The target is UPF0297 protein CD630_12830, with the sequence: MEKDLDYTMKFEGIPEDRMSVGDTIDFVYKALVEKGYNPINQIIGYLLSGDSSYITSHKNARAIIKKFERDEILEEVITHYLNRK

The starting binder is an antibody Fv, with the sequence: VH: EVQLVESGAEVKKPGSSVKVSCKASGDTSSSLIISWVRQAPGQGLEWMGGIDTKFGIINYAQKFQGRVTITADESTSTAYMELSSLRSEDTAVYYCARIIIVKLRGGYYISFMGVWGQGTTVTVSS VL: QSALTQPASVSGSLGQSVTISCTGSSSDVGDYMEVSWYQQHPGKAPNLMIYDTNRASGVSNRFSGSKSGNTASLTISGLQAEDEADYYCSSSESIVDEVFGGGTKLTVL

The predicted pose of the binder on its target:
């Protein structure tokens, strides 16, 4: 139920191609969980190796995560962590 | 060049377990990505599971979940597959294969089973 | 889980070309299908021939891979007797989560 809402764009006119880096990480995380993978290990594998096969093809997550460069994804994660206070 | 050498043939009784080893030689990097594939007589290839030691990833085919355990020892560059509660239907050749990752055009990567062991015949009979 | 469908057998005469198809499930696969192709002679381990559409090192240029939509194809031109073997396609749902097609027996007439 909530997974479908997270995947479907809202009527408020936010197109799918305007997903933030954060939205993309969240979407990919959920797709990995749905397939029964450990999402942290898979995402780390992708970020460090560059091999998108660490990300599931389920719900097109593999293609979606590639919309951002890996260093953009890393920057978002690091920035978020350092600003958590 | 990387080579994979598997342990020798085994004859097992129903209900027992088998543990097949797969040693990588020639390239002694600390990271192993190994798939296990079996083939029953006259049948096709069947993926069983695999391990990526660098990132701590282990996956099993649903059919074997609960009966298969895959481990690796990076210090010896050896992977292991243990199949428990053996039945006659488990009679097969068991292959290990090393996953190779290659960068393709456009920054795209692909992985595939680039190097194969010679196969280990496991016979399960009363 | 995605399933890969291959014809059970194909045949061709010496010097001709044959094509082996590998069709994936459409619902969970993106716009592109990335498969690898393996050749297996009787009593031997499989051998990598094609990864996506690229030939593996040492593989004859008589072997080529192509793809369109949810179908990947292996084409073998100039058939030779030693090409008679079983051919498998394989894809990854994720790293170390593989699936094989049922295999295709190639007979050279």
């Amino acid at each position: 139920m909530e997974k479908d809402l997270d995947y479907t764009m809202k009527f408020e006119g936010i197109p799918e191609d305007r997903m933030s880096v954060g939205d993309t990480i969240d979407f990919v995380y959920k797709a990995l969980v749905e397939k029964g993978y450990n999402p942290i290990n898979q995402i780390i594998g992708y970020l460090l190796s560059g091999d998108s096969s660490y990300i599931t093809s389920h719900k097109n997550a593999r293609a979606i995560i590639k919309k951002f460069e890996r260093d953009e994804i890393l920057e978002e994660v690091i920035t978020h962590y350092l600003n958590r206070k | 060049e990387v080579q994979l050498v598997e342990s020798g043939a085994e004859v097992k009784k129903p209900g027992s377990s088998v543990k097949v080893s797969c040693k990588a030689s020639g390239d002694t990097s600390s990271s192993l990505i190994i798939s296990w594939v079996r083939q029953a007589p006259g049948q096709g290839l069947e993926w069983m599971g695999g391990i990526d030691t660098k990132f701590g990833i282990i996956n099993y085919a649903q059919k074997f979940q609960g009966r298969v355990t895959i481990t690796a020892d990076e210090s010896t560059s050896t992977a292991y597959m243990e199949l428990s509660s053996l039945r006659s239907e488990d009679t097969a050749v068991y292959y290990c294969a090393r996953i190779i990752i290659v960068k393709l055009r456009g920054g795209y990567y692909i992985s595939f089973m680039g190097v194969w062991g010679q196969g280990t015949t496991v016979t399960v009979s009363s | 889980q995605s399933a890969l469908t291959q014809p059970a057998s194909v045949s061709g005469s010496l010097g001709q070309s044959v094509t082996i198809s590998c069709t994936g499930s459409s619902s969970d696969v993106g716009d592109y299908m990335e498969v690898s192709w393996y050749q297996q002679h009787p009593g031997k381990a499989p051998n990598l021939m094609i990864y996506d559409t690229n030939r593996a090192s040492g593989v004859s240029n008589r072997f080529s891979g192509s793809k369109s939509g949810n179908t990947a194809s292996l084409t073998i031109s100039g058939l030779q007797a030693e090409d008679e073997a079983d051919y498998y396609c394989s894809s990854s749902e994720s790293i170390v989560d593989e699936v094989f097609g049922g295999g295709t027996k190639l007979t050279v007439l």

HC and LC mark the binder's heavy and light chains, and residues without either prefix belong to the target. Numbering runs sequentially along each chain. The site spans Tyr37 to Arg62. HC CDR2 meets the helix carrying Asn41, Gly45 and Leu48, along with Tyr54 nearby. HC CDR3 covers Gly50, Asp51 and Ser53, while LC CDR3 reaches Tyr37, Ser53, Tyr54, Ser57 and Arg62. The structures and binding effects below, however plausible, are computed and have not been measured.

Round 1 changes HC Phe55 to Gln, HC Tyr109 to Arg and LC Glu93 to Leu. The phenylalanine rests against Ile44, Gly45, Leu48 and Tyr54, the tyrosine covers Gly50 and Asp51, and the glutamate hydrogen-bonds to Ser57 and, through its backbone, Arg62. Predicted affinity decreases sharply, so the starting design stays. The variant cannot be placed reliably on the target, and no single change can be blamed.

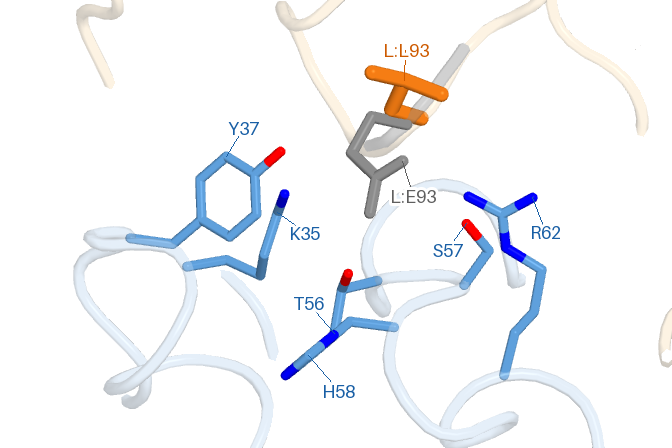
LC Glu93 to Leu, overlaid on the earlier pose near Tyr37, Ser57 and Arg62, with the old side chain gray, the new one orange and target residues blue. Only one of the repeated predictions is pictured each time, with dashes for its possible hydrogen bonds; some don't hold up in repeat predictions, and the text doesn't count them.

Round 2 changes HC Phe55 to Met, LC Asp28 to Trp and LC Ser94 to Trp. HC Phe55 lies against the helix, and LC Asp28 grazes Ser57. LC Ser94 touches Tyr37 and hydrogen-bonds to Gln42 and the backbone of Ser53 and Tyr54. The set is expected to reduce affinity greatly and is dropped. Again no dependable pose emerges, although tryptophan may be too large for the serine's place.

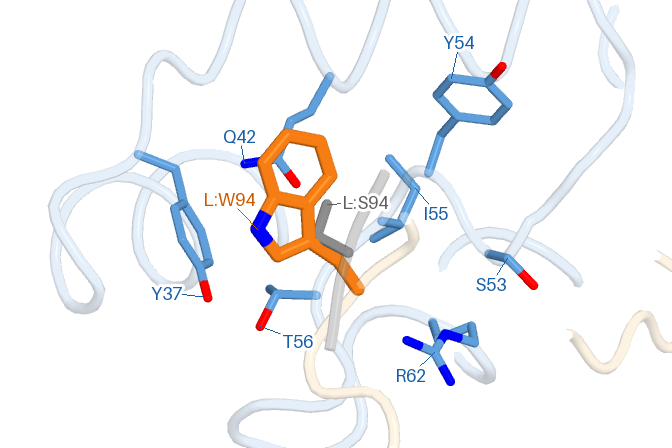
LC Ser94 to Trp, with Tyr37, Gln42, Ser53 and Tyr54.

Round 3 changes LC Ile95 to Leu. The isoleucine contacts Tyr54 and shares a backbone hydrogen bond with Ser53. Predicted affinity decreases, and the starting design remains. Leucine keeps both interactions and also leans on Ser53, but neighboring LC Ser94 loses its bond to the Ser53 backbone. Moving the side-chain branch away from the backbone may unsettle the loop.

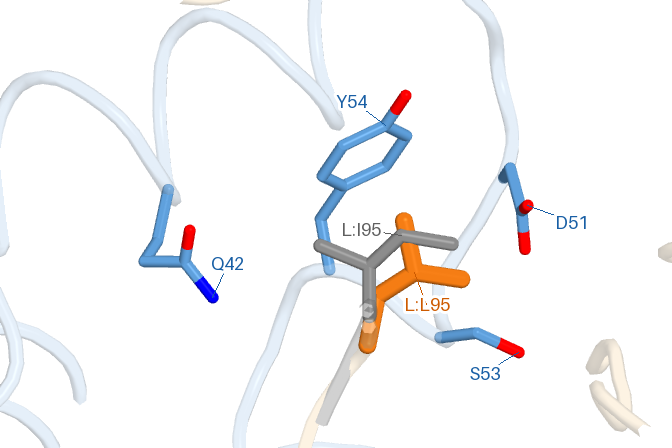
LC Ile95 to Leu, beside Ser53 and Tyr54.

Round 4 changes LC Ser94 to Val and LC Ile95 to Val, the pair that binds along Ser53 and Tyr54. Together they are expected to enhance affinity, giving a new best design so far. LC Val94 trades the serine's hydrogen bonds for packing against Tyr37, Tyr54, Ile55 and Thr56, and LC Val95 keeps the backbone bond to Ser53. Elsewhere, LC Glu93 gains contact with Tyr37, HC Phe55 shifts from Ile44 to Ser49, and HC Ile101 and HC Ser111 loosen from Asp51 and Ser53. A compact nonpolar group probably suits the space by the two target tyrosines, though neither valine is tested alone.

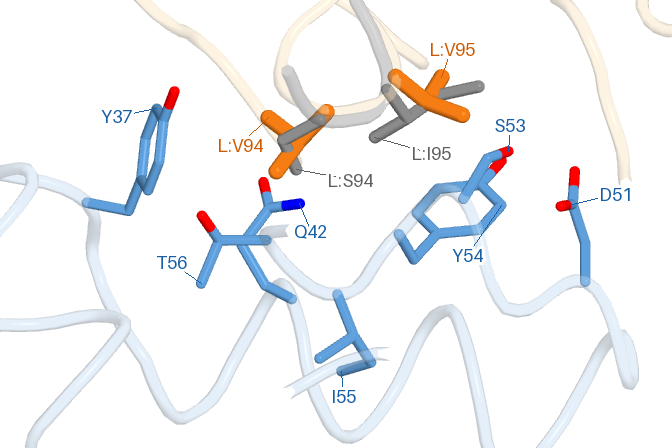
LC Ser94 to Val and LC Ile95 to Val, with Tyr37 and Ser53 through Thr56.

Round 5 changes HC Ile101 to Ser, where the isoleucine now only brushes Asp51 and Tyr54. Predicted affinity increases, and the serine is carried forward. It hydrogen-bonds to Asp51, and the backbone of HC Gly107 gains a bond to Lys66. A small hydroxyl is likely a better neighbor for a carboxylate than a loosely fitting hydrocarbon.

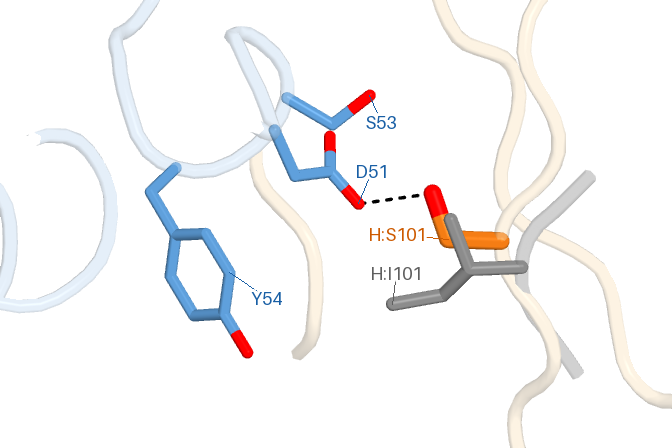
HC Ile101 to Ser, with Asp51, Ser53 and Tyr54.

Round 6 changes HC Tyr109 to Ile and LC Met33 to Asn. The tyrosine lies over Gly50 and Asp51 with its backbone bonded to Ser53, while the methionine has no lasting target contact. The pair is expected to reduce affinity and is not kept. LC Asn33 hydrogen-bonds to Ser57's neighbor across the site, Arg62, but HC Ile109 touches only Asp51. Bonds from HC Gly107 to Lys66 and from LC Glu93 to Ser57 also disappear, and these losses may outweigh the gain.

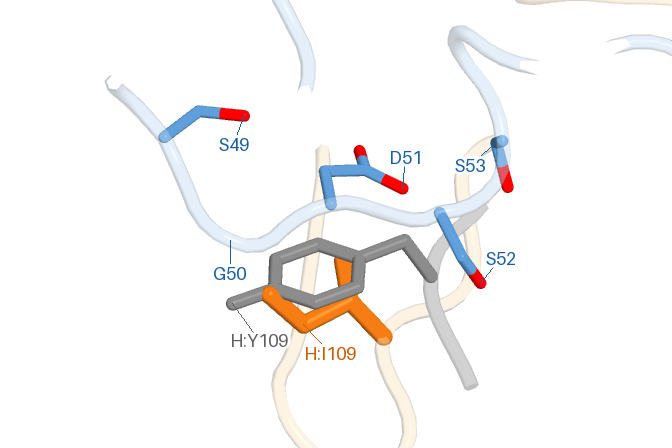
HC Tyr109 to Ile, with Ser49 through Ser53.

Round 7 changes HC Tyr109 to Ile alone, again replacing the ring over Gly50 and Asp51. Predicted affinity decreases, so tyrosine stays. Isoleucine reaches both residues here, but the hydrogen bond to Asp51 passes from HC Ser101 to HC Ser111, and bonds to Lys66 and the Ser57 backbone are lost. A flat ring may fit the shallow surface at a glycine better than a branched chain does.

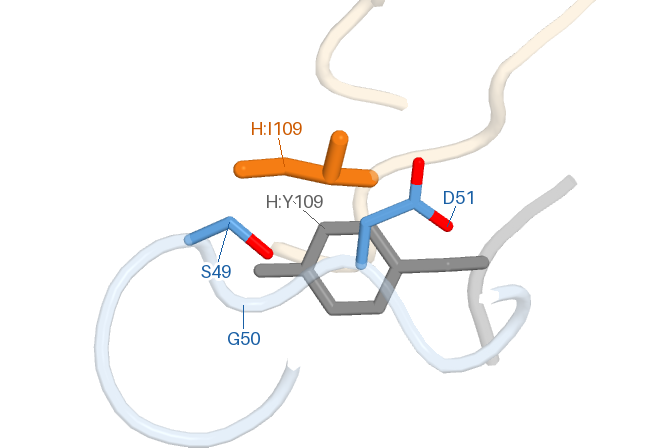
HC Tyr109 to Ile near Ser49, Gly50 and Asp51, with the old binder overlaid on the new pose.

Round 8 changes HC Ser111 to Thr, LC Met33 to Asn and LC Glu93 to Asp. The serine grazes Ser53, and the methionine has no steady partner. The glutamate lies against Lys35 and Tyr37 and hydrogen-bonds to Thr56, Ser57, His58 and Arg62, partly through backbone atoms. Predicted affinity increases, and all three changes enter the best design so far.

LC Asp93 gives up Lys35 and His58 but adds a salt bridge to Arg62 and a hydrogen bond to Tyr37. LC Asn33 bonds to Ser57 and Arg62, while HC Thr111 still only grazes Ser53. The shorter acid appears to place its charge better, although the individual contributions are not separated.

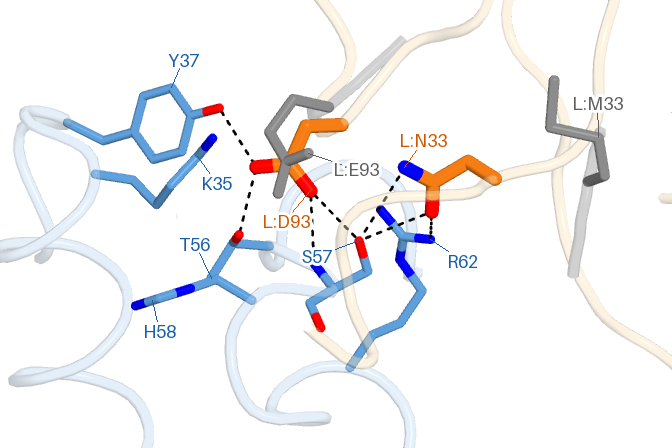
LC Glu93 to Asp and LC Met33 to Asn, with Tyr37, Thr56, Ser57 and Arg62.

Round 9 changes HC Phe55 to Gly, HC Gly56 to Leu and LC Asn33 to Asp. The ring covers Gly45, Leu48, Ser49 and Tyr54, the glycine backbone bonds to Asn41, and the asparagine bonds to Ser57 and Arg62. A large decrease in predicted affinity rules the set out. HC Gly55 and LC Asp33 hold no steady contacts, HC Leu56 merely brushes Asn41 and Leu48, and HC Asp52 and HC Asn59 lose Tyr54 and Tyr37, respectively. Much of HC CDR2 seems to disengage, plausibly because both its aromatic anchor and its flexible glycine are replaced.

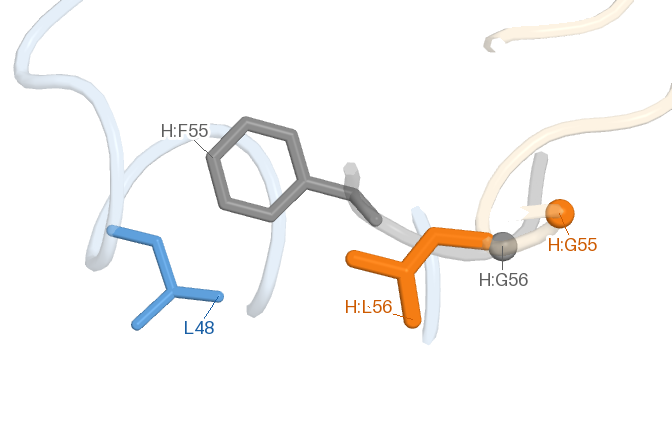
HC Phe55 to Gly and HC Gly56 to Leu near Leu48, with the old binder overlaid on the new pose.

Round 10 changes HC Ile33 to Val, shortening a residue that scarcely reaches Tyr54. Predicted affinity is essentially unchanged, and isoleucine is retained. Valine makes no steady contact, which suggests that the original one contributes little.

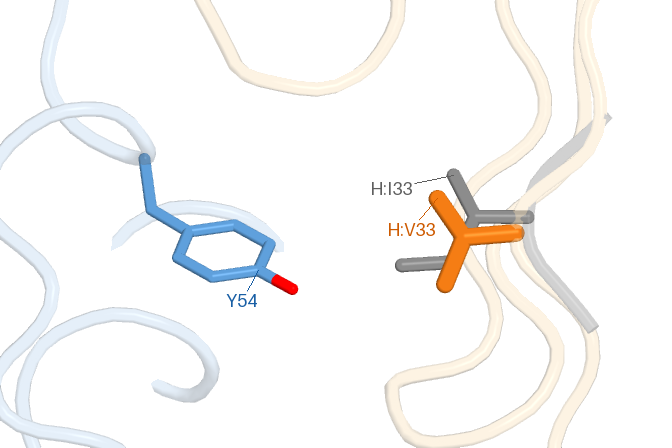
HC Ile33 to Val, with Tyr54.

Round 11 changes LC Val94 to Tyr, where the valine nestles among Tyr37, Tyr54, Ile55 and Thr56. This is expected to reduce affinity greatly, and valine stays. The new tyrosine touches only Tyr54, and HC Tyr109 loses its backbone bond to Ser53. The space is probably too tight for an aromatic ring, consistent with the tryptophan in round 2.

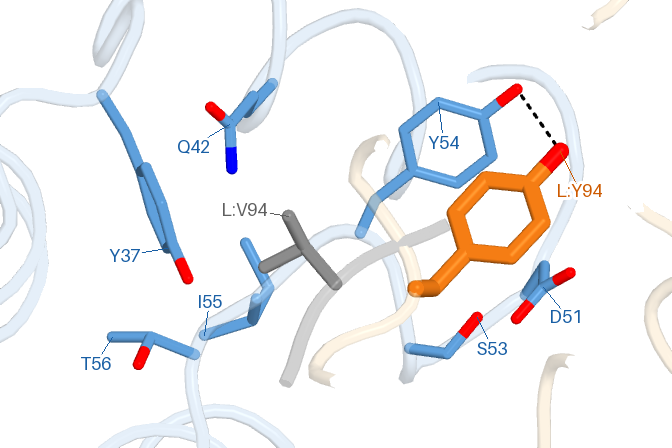
LC Val94 to Tyr, with Tyr37, Tyr54, Ile55 and Thr56.

Round 12 changes HC Asp52 to Ile. The aspartate both lies against Tyr54 and hydrogen-bonds to it. Predicted affinity decreases, and the change is discarded. Isoleucine preserves the packing, but its side chain cannot accept a hydrogen bond. HC Gly56 also loses its bond to Asn41, HC Asn59 its contact with Tyr37, and HC Tyr109 its bond to Ser53, so the aspartate may help position the heavy chain.

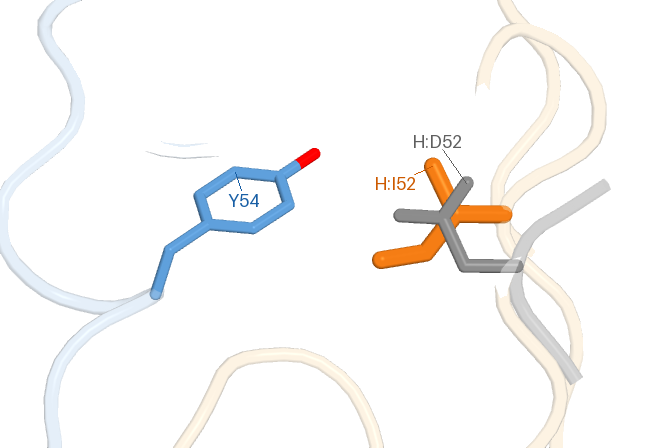
HC Asp52 to Ile, with Tyr54.

Round 13 changes HC Ile57 to Gly, LC Asp93 to Thr and LC Val94 to Met. The isoleucine contacts Asn41, Gln42 and Tyr54, the aspartate links Tyr37, Thr56, Ser57 and Arg62, and the valine fills the adjoining space. Predicted affinity falls steeply, and none is kept. HC Gly57 loses touch with the target, LC Thr93 lacks the salt bridge, and LC Met94 exchanges Ile55 and Thr56 for Gln42. New contacts elsewhere with Ser52, Ser57 and Ala63 apparently cannot replace the lost packing and charge pairing.

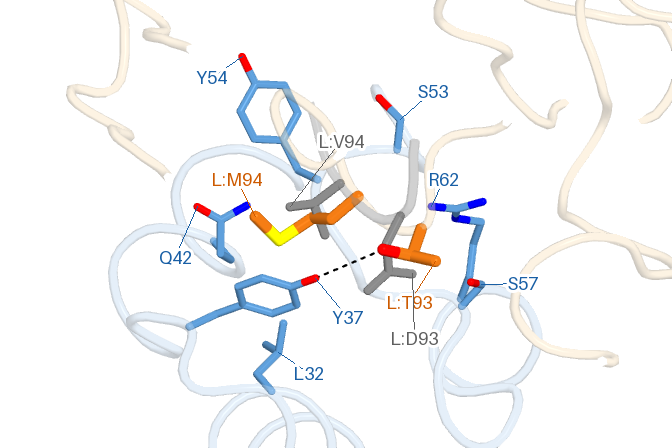
LC Asp93 to Thr and LC Val94 to Met, with Tyr37, Gln42, Tyr54, Ser57 and Arg62.

Round 14 changes HC Tyr109 to Thr and LC Asp93 to Glu, replacing the ring over Gly50 and Asp51 and the acid paired with Arg62. The combination is expected to reduce affinity greatly and is set aside. HC Thr109 loses Gly50, while LC Glu93 regains Lys35 and His58 but forms no salt bridge. Both may contribute, and the contacts suggest that the acid's length matters as well as its charge.

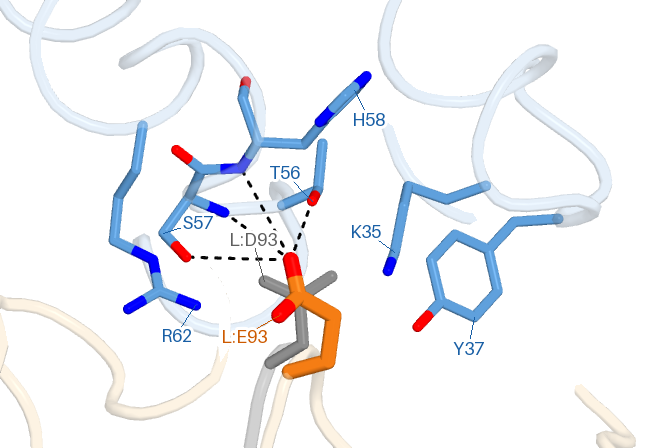
LC Asp93 to Glu, with Lys35, Tyr37, Ser57, His58 and Arg62.

Round 15 changes HC Asn59 to Asp and LC Asp28 to Leu. The asparagine rests on Tyr37, and the aspartate has no steady target contact. Predicted affinity decreases, leaving the best design so far in place. HC Asp59 still meets Tyr37, and LC Leu28 finds no partner. LC Val94 loses Ile55, while HC Tyr108 gains Arg62 and Lys66 and HC Tyr109 gains Ser52. These mixed shifts do not clearly explain the result.

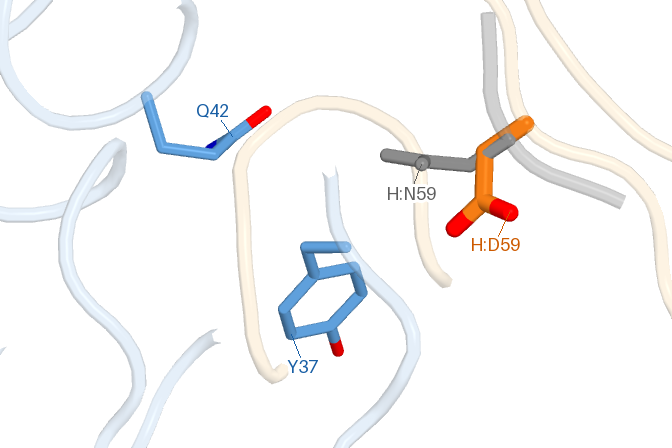
HC Asn59 to Asp, with Tyr37 and Gln42.

The best design overall comes from round 8 and carries HC Ser101, HC Thr111, LC Asn33, LC Asp93, LC Val94 and LC Val95. Its interface is modelled with confidence, and its predicted affinity is far above that of the start.

Its sequence is: VH: EVQLVESGAEVKKPGSSVKVSCKASGDTSSSLIISWVRQAPGQGLEWMGGIDTKFGIINYAQKFQGRVTITADESTSTAYMELSSLRSEDTAVYYCARIISVKLRGGYYITFMGVWGQGTTVTVSS VL: QSALTQPASVSGSLGQSVTISCTGSSSDVGDYNEVSWYQQHPGKAPNLMIYDTNRASGVSNRFSGSKSGNTASLTISGLQAEDEADYYCSSSDVVVDEVFGGGTKLTVL

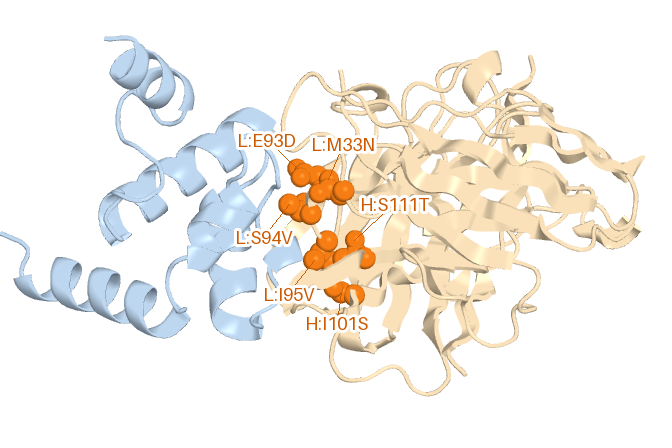
The whole final complex, with the target pale blue, the binder pale orange and side chains that differ from the start as orange spheres.

The predictions favor a binder that surrounds Tyr54 with close packing and supplies polar partners for Asp51, Ser57 and Arg62. In the heavy chain, that means a hydrogen-bond acceptor at HC 52, an aromatic ring at HC 109 and a small hydroxyl at HC 101. Hydrophobic HC Phe55 and HC Ile57, with HC Gly56 between them, cover the helix. In the light chain, the favored pattern is a short acid at LC 93, compact beta-branched residues at LC 94 and LC 95, and a neutral amide at LC 33. The evidence for HC 55 to 57, LC 33 and LC 93 comes only from combined changes. The predictions disfavor bulk at LC 94, leucine at LC 95, lengthening or neutralizing LC Asp93, replacing the ring of HC Tyr109, and stripping HC CDR2 of its packing side chains or its hydrogen bond to Tyr54.